The target is a DUF7344 domain-containing protein from Halalkalicoccus.

Target sequence: MSERSAPLDADGPNPDQHPASAPLDRVFDILATEYRRQVVVRLDRETGTLPFETLVTSVTAMRTGLEPAALEETDREPTRIALYHSHLPKLVDTGVVEFDRETGTVAPGPRLDVVAASLEAVEKLHAS

Starting nanobody, numbered sequentially along the chain: EVQLVESGGGLVQAGGSLRLSCVASGITLKDRSVAWYRQPPGNERDWVATIYLESTYYADSVKGRFTVSRDNAKNTLYLQMNSLEPEDTATYYCWDMKTQIWGQGTLVTVSS

The two are predicted to dock like this:
Amino acid sequence: MSERSAPLDADGPNPDQHPASAPLDRVFDILATEYRRQVVVRLDRETGTLPFETLVTSVTAMRTGLEPAALEETDREPTRIALYHSHLPKLVDTGVVEFDRETGTVAPGPRLDVVAASLEAVEKLHAS
Amino acid sequence: EVQLVESGGGLVQAGGSLRLSCVASGITLKDRSVAWYRQPPGNERDWVATIYLESTYYADSVKGRFTVSRDNAKNTLYLQMNSLEPEDTATYYCWDMKTQIWGQGTLVTVSS
Repeated sequence: MSERSAPLDADGPNPDQHPASAPLDRVFDILATEYRRQVVVRLDRETGTLPFETLVTSVTAMRTGLEPAALEETDREPTRIALYHSHLPKLVDTGVVEFDRETGTVAPGPRLDVVAASLEAVEKLHAS
Repeated sequence: EVQLVESGGGLVQAGGSLRLSCVASGITLKDRSVAWYRQPPGNERDWVATIYLESTYYADSVKGRFTVSRDNAKNTLYLQMNSLEPEDTATYYCWDMKTQIWGQGTLVTVSS
């Protein structure tokens, strides 16, 4: 969406007056893409930092159904591209993930637990 | 020594087109993930497009207007920019994912 030219006043589409609150639309947008869901699932198990390349391997294994040891660089590279350029930046911007490009590490952000719980709830309802 | 050298930047009117080139030396682009980024004045670098093998990937802001391609015989990455807008004004950089090396950049200015 283009940048809103009208002011983002406190009375906008969000009924709450919390200027930094994460509306439900943001949670759904985060979870709308399989890549982002897979990142959330993988990092939900972490309390500290994880090498970016370990995340790439884990998500690639989820997507291909292959064991990590069977993955080739041609399997990993599409995932690496998608995470590095698109999905991790969005997850960082929304507070779900922390990504340090200099050290090549990722970690759960402040909102990961809430988003992961939301995903689990939706998946539980879908399965039932 | 790995080097990436961008060229083709310049001044163009809104609605116009421009093609950027990035010539690589010290690496072979054929099997690599290589990307275009841009840095608007006073802002951070934003991802624009990536090519890997036969697949291309684009930021939402440029999808449908920009096309990334590669000429393996010339070891050159291209960015075809159509329907340019003043918001596309930036220094454009070529970037190699494996080495994480940047080019020096080429300035694109889109006048209204």

Every structure and every change in binding described here comes from prediction, not measurement.

In silico, the Y52N variant's affinity falls far below that of the starting design, which serves as the template. Binder Tyr52, in CDR2, lies against Glu77 and Ile81 on a target helix. Asparagine is shorter and more polar, so it probably cannot cover the surface that the ring does, and the model finds no reliable placement for the variant.

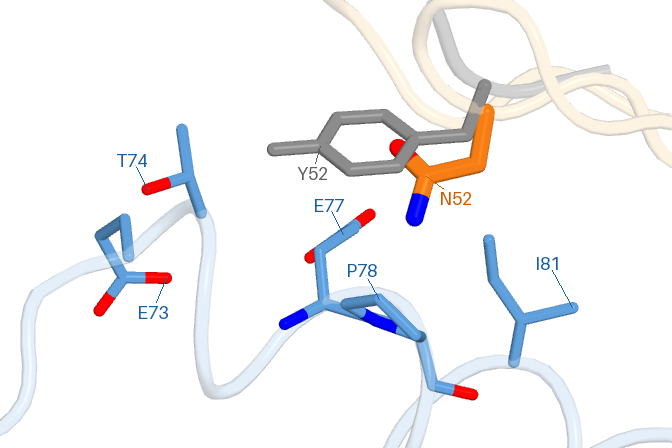
Y52N on the template's pose, with the old side chain gray, the new one orange, and target Glu73, Thr74, Glu77, Pro78 and Ile81 blue. Only one of the repeated predictions is pictured each time, with dashes for its possible hydrogen bonds; the text counts only contacts that most of the models share.

For S33N, the predicted binding call is an improvement over the template. Binder Ser33, in CDR1, touches and hydrogen bonds to target Glu77, whereas Asn33 has no lasting contact and the binder shifts. Its Ser55 now bonds to Glu77 and its Trp47 meets target Ile81. In exchange, binder Thr50 leaves Ile81, binder Met97 leaves target Arg80 and His85, and binder Glu44 approaches the like charge of target Asp93. The benefit seems to come from the new seating as a whole. S33N joins the template.

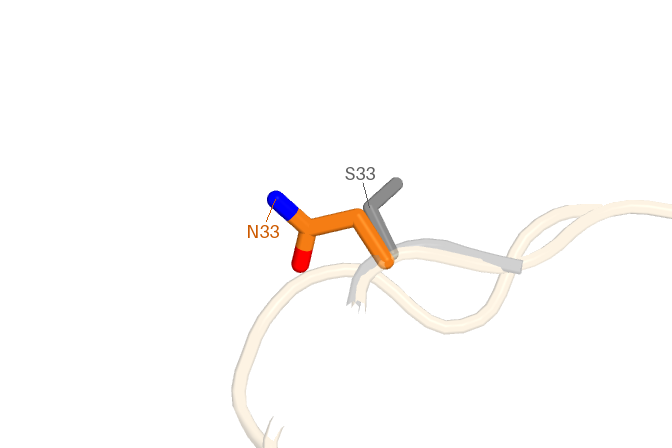
S33N, with the old binder laid onto the new pose and no target residue near enough to draw.

L53K/Q100M is flagged for a possible large loss of affinity. Binder Leu53, in CDR2, only grazes target Glu77, and binder Gln100, in CDR3, only grazes target Tyr84 and Arg101. Such light contacts do not explain why the variant has no dependable pose, and the pair does not show which mutation is responsible.

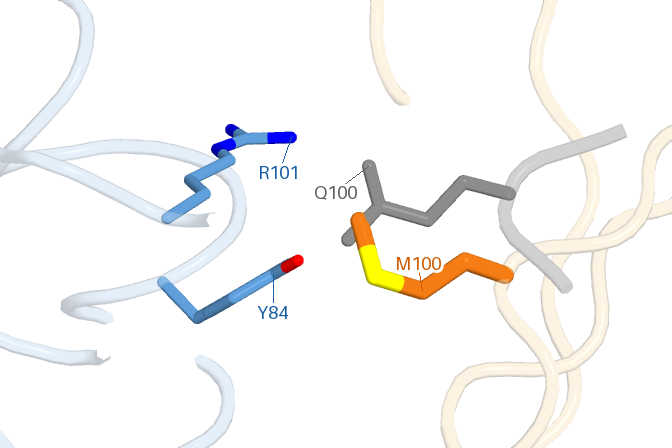
Q100M beside target Tyr84 and Arg101.

In the modelled complex, L53I/Y57D is a strongly affinity-reducing change. In the template, CDR2 Tyr57 hydrogen bonds to target Glu77 and rests on Glu77, Pro78 and Ile81. Aspartate removes the ring and would put a negative charge near that glutamate. This looks more disruptive than isoleucine at the peripheral position 53, although the two effects are not separated.

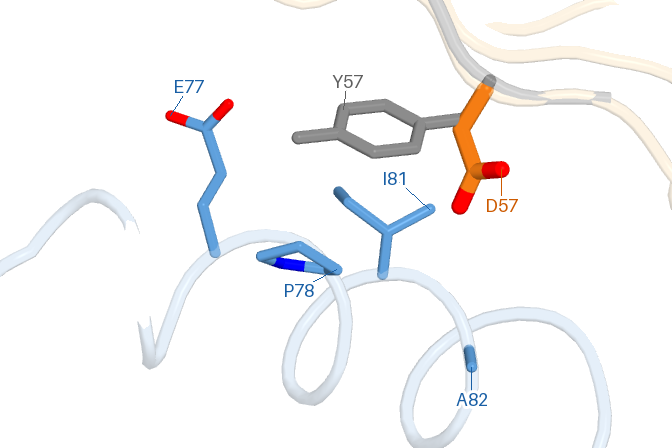
Y57D on the template's pose, with target Glu77, Pro78, Ile81 and Ala82.

Computed affinity for Y52F/Y57W declines sharply relative to the template. The two binder tyrosines together cover target Glu77, Pro78, Arg80 and Ile81. Both replacements are aromatic, but phenylalanine lacks the hydroxyl, and tryptophan is bulkier and holds its hydrogen bond donor elsewhere. No convincing complex forms, which suggests that aromatic character at both positions is not enough.

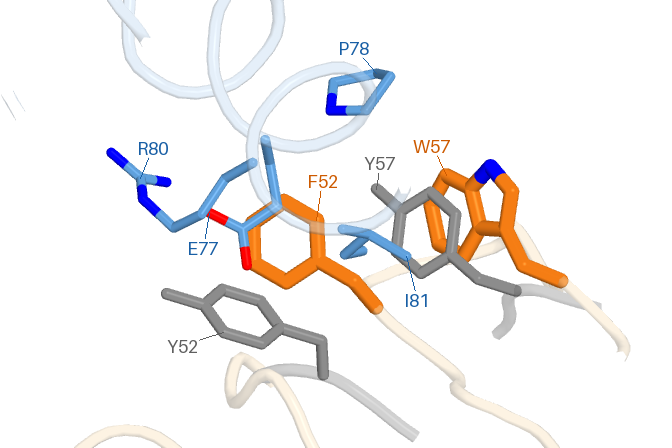
Y52F and Y57W with target Glu77, Pro78, Arg80 and Ile81.

The call on Y52F/L53G is much weaker predicted binding. Phenylalanine could in principle preserve the packing of binder Tyr52 against target Glu77, Arg80 and Ile81, yet the variant cannot be placed reliably. The missing hydroxyl may matter, or glycine next door may make CDR2 too flexible to present the ring.

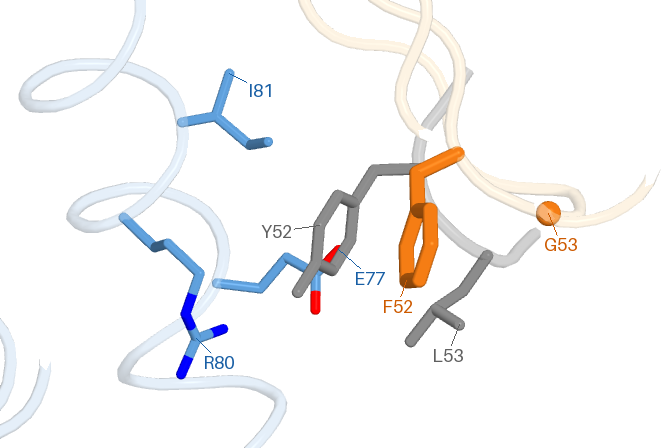
Y52F and L53G with target Glu77, Arg80 and Ile81.

L53K alone is predicted to reduce affinity greatly. Lysine might seem a natural partner for target Glu77, which binder Leu53 brushes, but no settled pose emerges to support a salt bridge. The contacts offer little explanation, though leucine may help shape the loop. This mutation is enough to account for the L53K/Q100M result, leaving the effect of Q100M open.

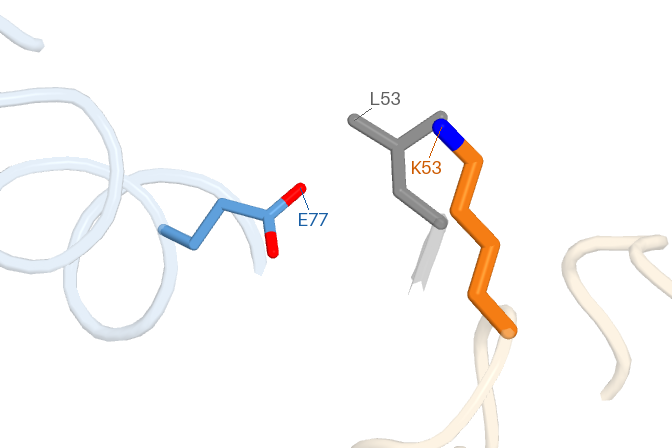
L53K beside target Glu77.

E54G/S55H is flagged for a possible affinity gain in the model. Binder position 54 has no persistent target contact before or after, and His55 keeps the hydrogen bond that Ser55 makes to target Glu77. Removing a negative charge from CDR2 may ease its approach to that glutamate, glycine may relax the turn, or histidine may bond more favorably. Neither mutation can take sole credit, and both enter the template alongside S33N.

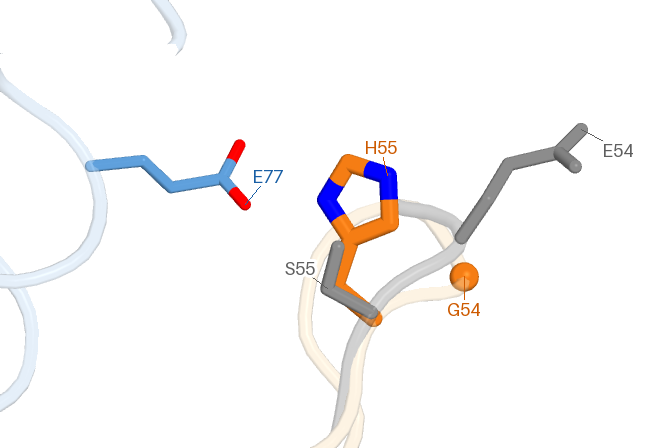
E54G and S55H beside target Glu77.

In silico, the M97H variant's affinity drops steeply from the template's. Binder Met97, in CDR3, leans on target Tyr84, and with histidine the complex is no longer well defined. A flexible, sulfur-containing side chain can mold itself to an aromatic ring, and the stiffer, more polar imidazole presumably fits this spot less well.

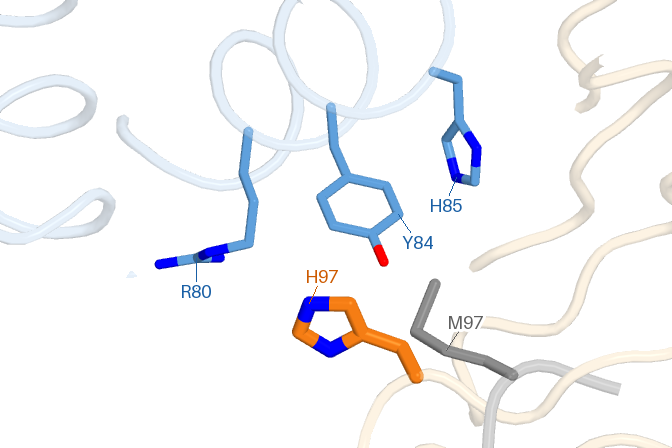
M97H with target Arg80, Tyr84 and His85.

For A35R/Y57N, predicted binding is greatly weakened. Binder Ala35, in CDR1, just reaches target His85, so a long, charged arginine could crowd that part of the interface. Asparagine at 57 also gives up the ring that spans target Glu77, Pro78 and Ile81. Either change could explain the lack of a clear pose.

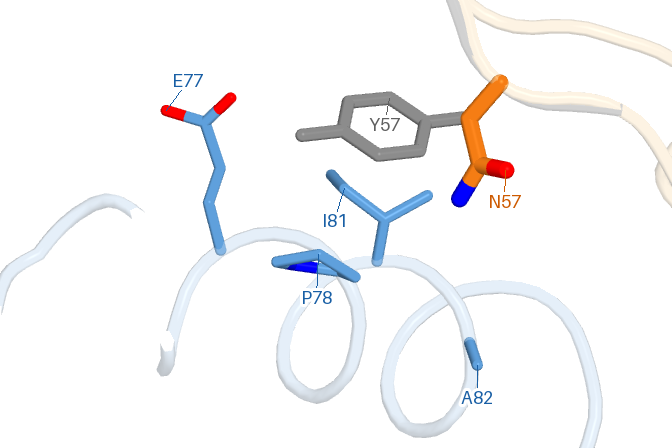
Y57N on the template's pose, with target Glu77, Pro78, Ile81 and Ala82.

For the binder modelled with its target, Y52I/Y57W is a severely affinity-reducing change. Both template tyrosines contact target Glu77 and Ile81. Putting a branched aliphatic side chain at 52 and a larger ring at 57 probably spoils their joint fit around the helix, though the share of each is unknown.

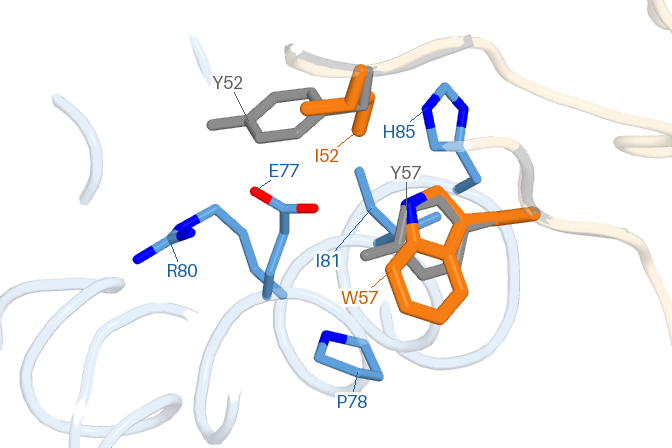
Y52I and Y57W on the template's pose, with target Glu77, Pro78, Arg80, Ile81 and His85.

The prediction flags Y57K/W95G for a possible major affinity loss. Binder Trp95, in CDR3, lies against target Tyr84 and His85, and glycine leaves nothing to fill that space. Lysine at 57 could complement the charge of target Glu77 but offers no flat face to Pro78 and Ile81. The variant thus strips aromatic packing from two parts of the site at once.

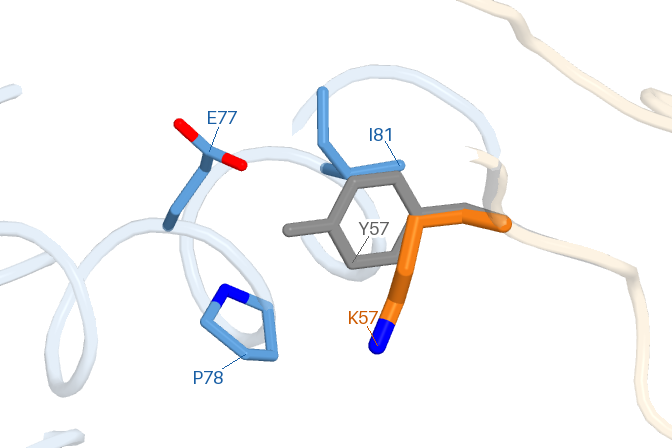
Y57K on the template's pose, with target Glu77, Pro78 and Ile81.

The computed affinity of Y52V is far lower than the template's. Valine is hydrophobic, but it is probably too short to replace binder Tyr52 against target Glu77 and Ile81, and the variant finds no firm seat. Taken with Y52N, this points to a need for reach and shape that small side chains miss, whether polar or not.

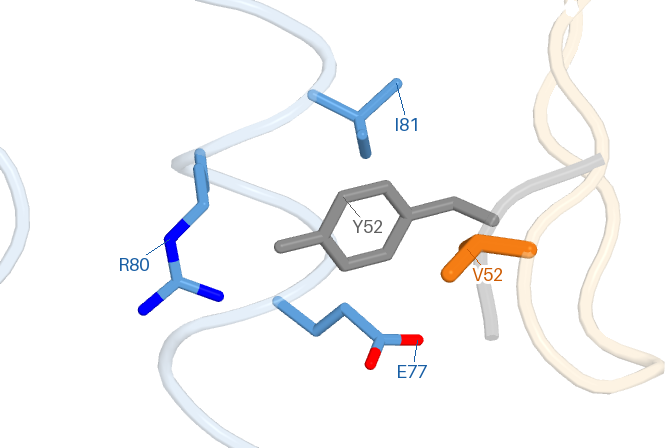
Y52V on the template's pose, with target Glu77, Arg80 and Ile81.

For Q100M alone, the predicted binding call is an improvement. Binder Gln100 only skims target Tyr84 and Glu102 in this template, whereas Met100 settles against target Arg101 and Glu102 in a loop. Both are charged, but their side chains have hydrocarbon stretches that plausibly suit methionine better than a polar amide. Q100M is carried forward, showing that a useful mutation can be hidden by a damaging partner such as L53K.

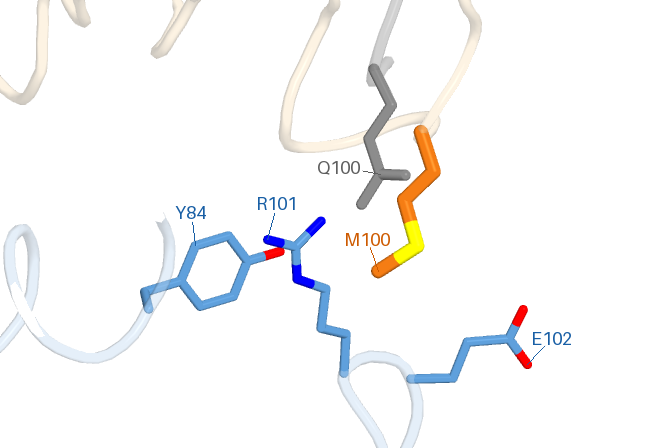
Q100M with target Tyr84, Arg101 and Glu102.

In the modelled complex, Y52F/M100G reduces affinity by a wide margin. Glycine removes the side chain that has just engaged target Arg101 and Glu102, while phenylalanine takes the hydroxyl from the ring facing target Glu77, Arg80 and Ile81. Each variant containing Y52F fares badly, but each has a second mutation, so the need for that hydroxyl remains unproven.

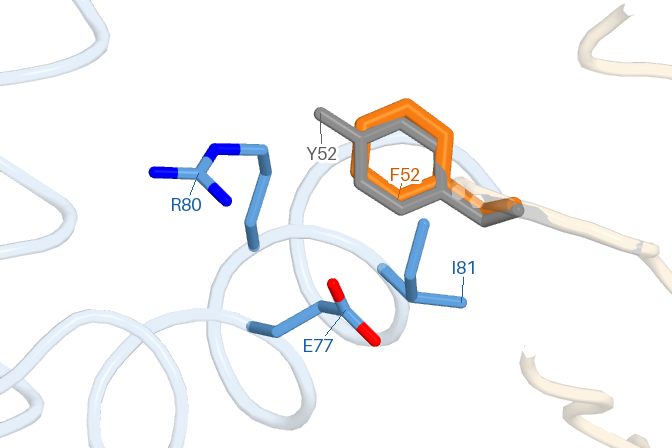
Y52F on the template's pose, with target Glu77, Arg80 and Ile81.

L53Y/Y57R draws a flag for a possible steep loss of predicted affinity. Arginine could pair with target Glu77, but it may not reproduce the way binder Tyr57 both bonds to that residue and covers target Pro78 and Ile81. Tyrosine at 53 also adds bulk where leucine hardly meets the target. Without a trustworthy pose or separate variants, the cause stays unresolved.

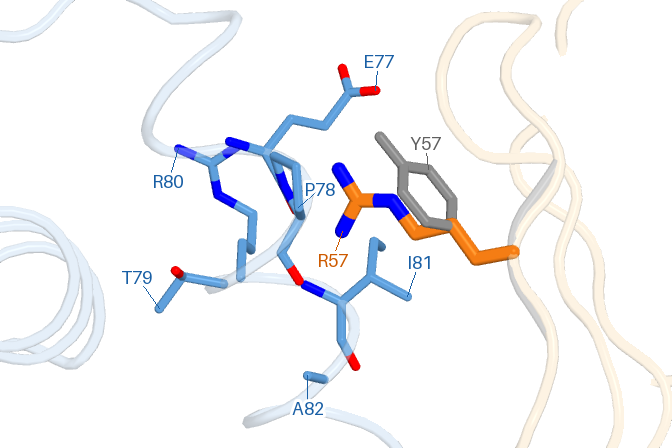
Y57R on the template's pose, with target Glu77 through Ala82.

In silico, the H55S/M100G variant's affinity declines heavily. Binder His55 hydrogen bonds to target Glu77, but so does serine in an earlier template. Suspicion therefore falls more on glycine, which removes the packing of binder Met100 against target Arg101 and Glu102 and may loosen CDR3. A contribution from the reversion at 55 cannot be excluded.

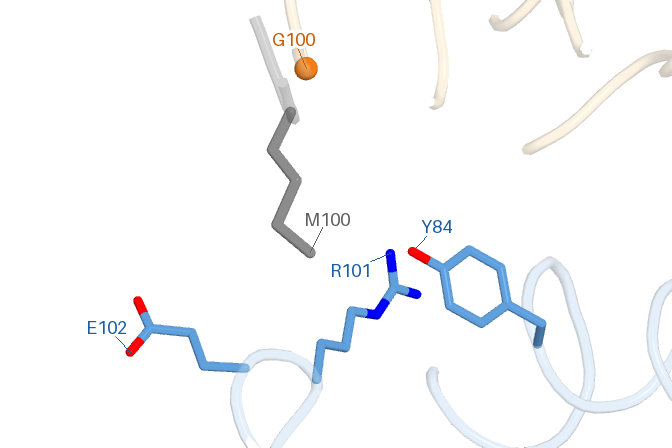
M100G with target Tyr84, Arg101 and Glu102.

The call on Y52E is far weaker predicted binding than the template's. Binder Tyr52 sits across target Glu77, Arg80 and Ile81. Glutamate might be attracted to the arginine, but it would also face a like charge and cover the isoleucine poorly. As with asparagine and valine, loss of the large ring is the simplest explanation.

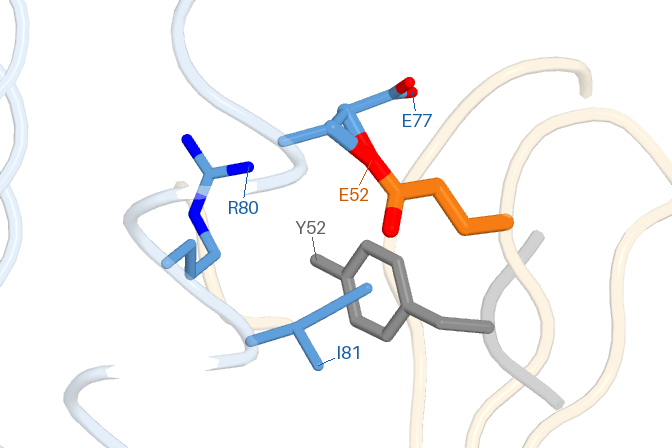
Y52E with target Glu77, Arg80 and Ile81.

Y57W alone is predicted to be a strongly affinity-reducing change. Binder Tyr57 combines a hydrogen bond to target Glu77 with packing against Pro78 and Ile81, and the larger indole apparently cannot match that geometry, since no reliable pose remains. This mutation could by itself account for both earlier pairs that contain it.

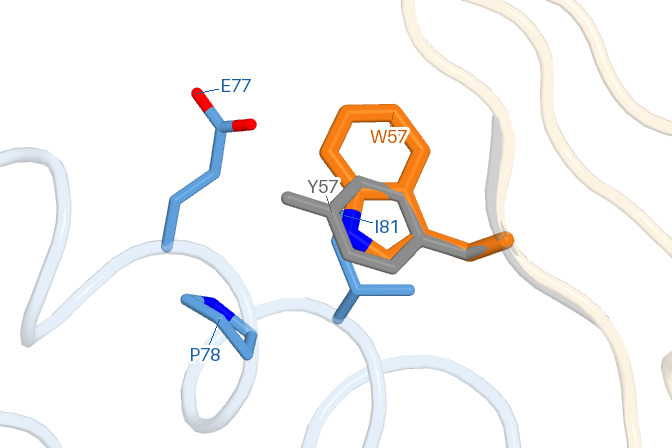
Y57W on the template's pose, with target Glu77, Pro78 and Ile81.

The best design overall is S33N/E54G/S55H/Q100M. It is predicted to bind far better than the starting nanobody, and its interface is modelled with confidence.

Final sequence: EVQLVESGGGLVQAGGSLRLSCVASGITLKDRNVAWYRQPPGNERDWVATIYLGHTYYADSVKGRFTVSRDNAKNTLYLQMNSLEPEDTATYYCWDMKTMIWGQGTLVTVSS

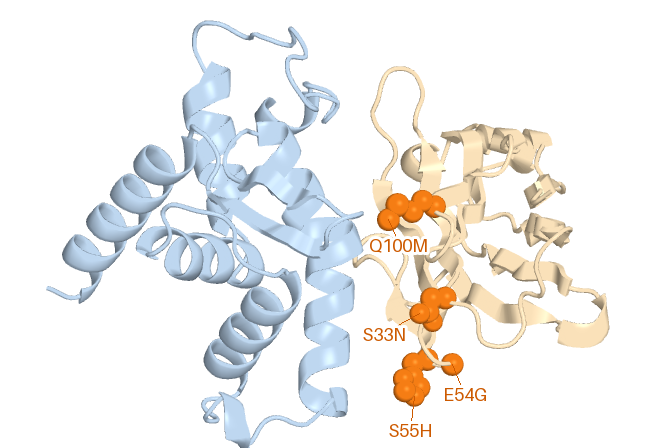
The final complex, with the target pale blue, the binder pale orange and the side chains that differ from the start as orange spheres.

The predictions favor a binder that covers the target's helical surface from Glu77 to His85 with aromatic side chains and places hydrogen bonds at both ends. At the Glu77 end, they favor tyrosine at binder positions 52 and 57, both against target Ile81, with binder Tyr57 and His55 bonding to Glu77. At the other end, binder Tyr37 and Thr50 bond to target His85, with Tyr37 also bonding to target Arg101. Binder Trp47 spans target Ile81 and His85, and binder Trp95 spans target Tyr84 and His85. The case for these four binder residues rests mainly on modelled contacts, since none is mutated alone.

In CDR3, flexible, nonpolar methionine is favored at 97, against target Tyr84, and at 100, against target Arg101 and Glu102. Binder Asn33 and Gly54 are worth keeping despite their lack of stable contacts, although the evidence for Gly54 is tied to His55. The predictions argue against shrinking binder Tyr52, enlarging Tyr57 to tryptophan, or placing lysine at 53 or histidine at 97. Charged replacements at 57 and glycine at 95 or 100 also look unfavorable, on the weaker evidence of paired mutations.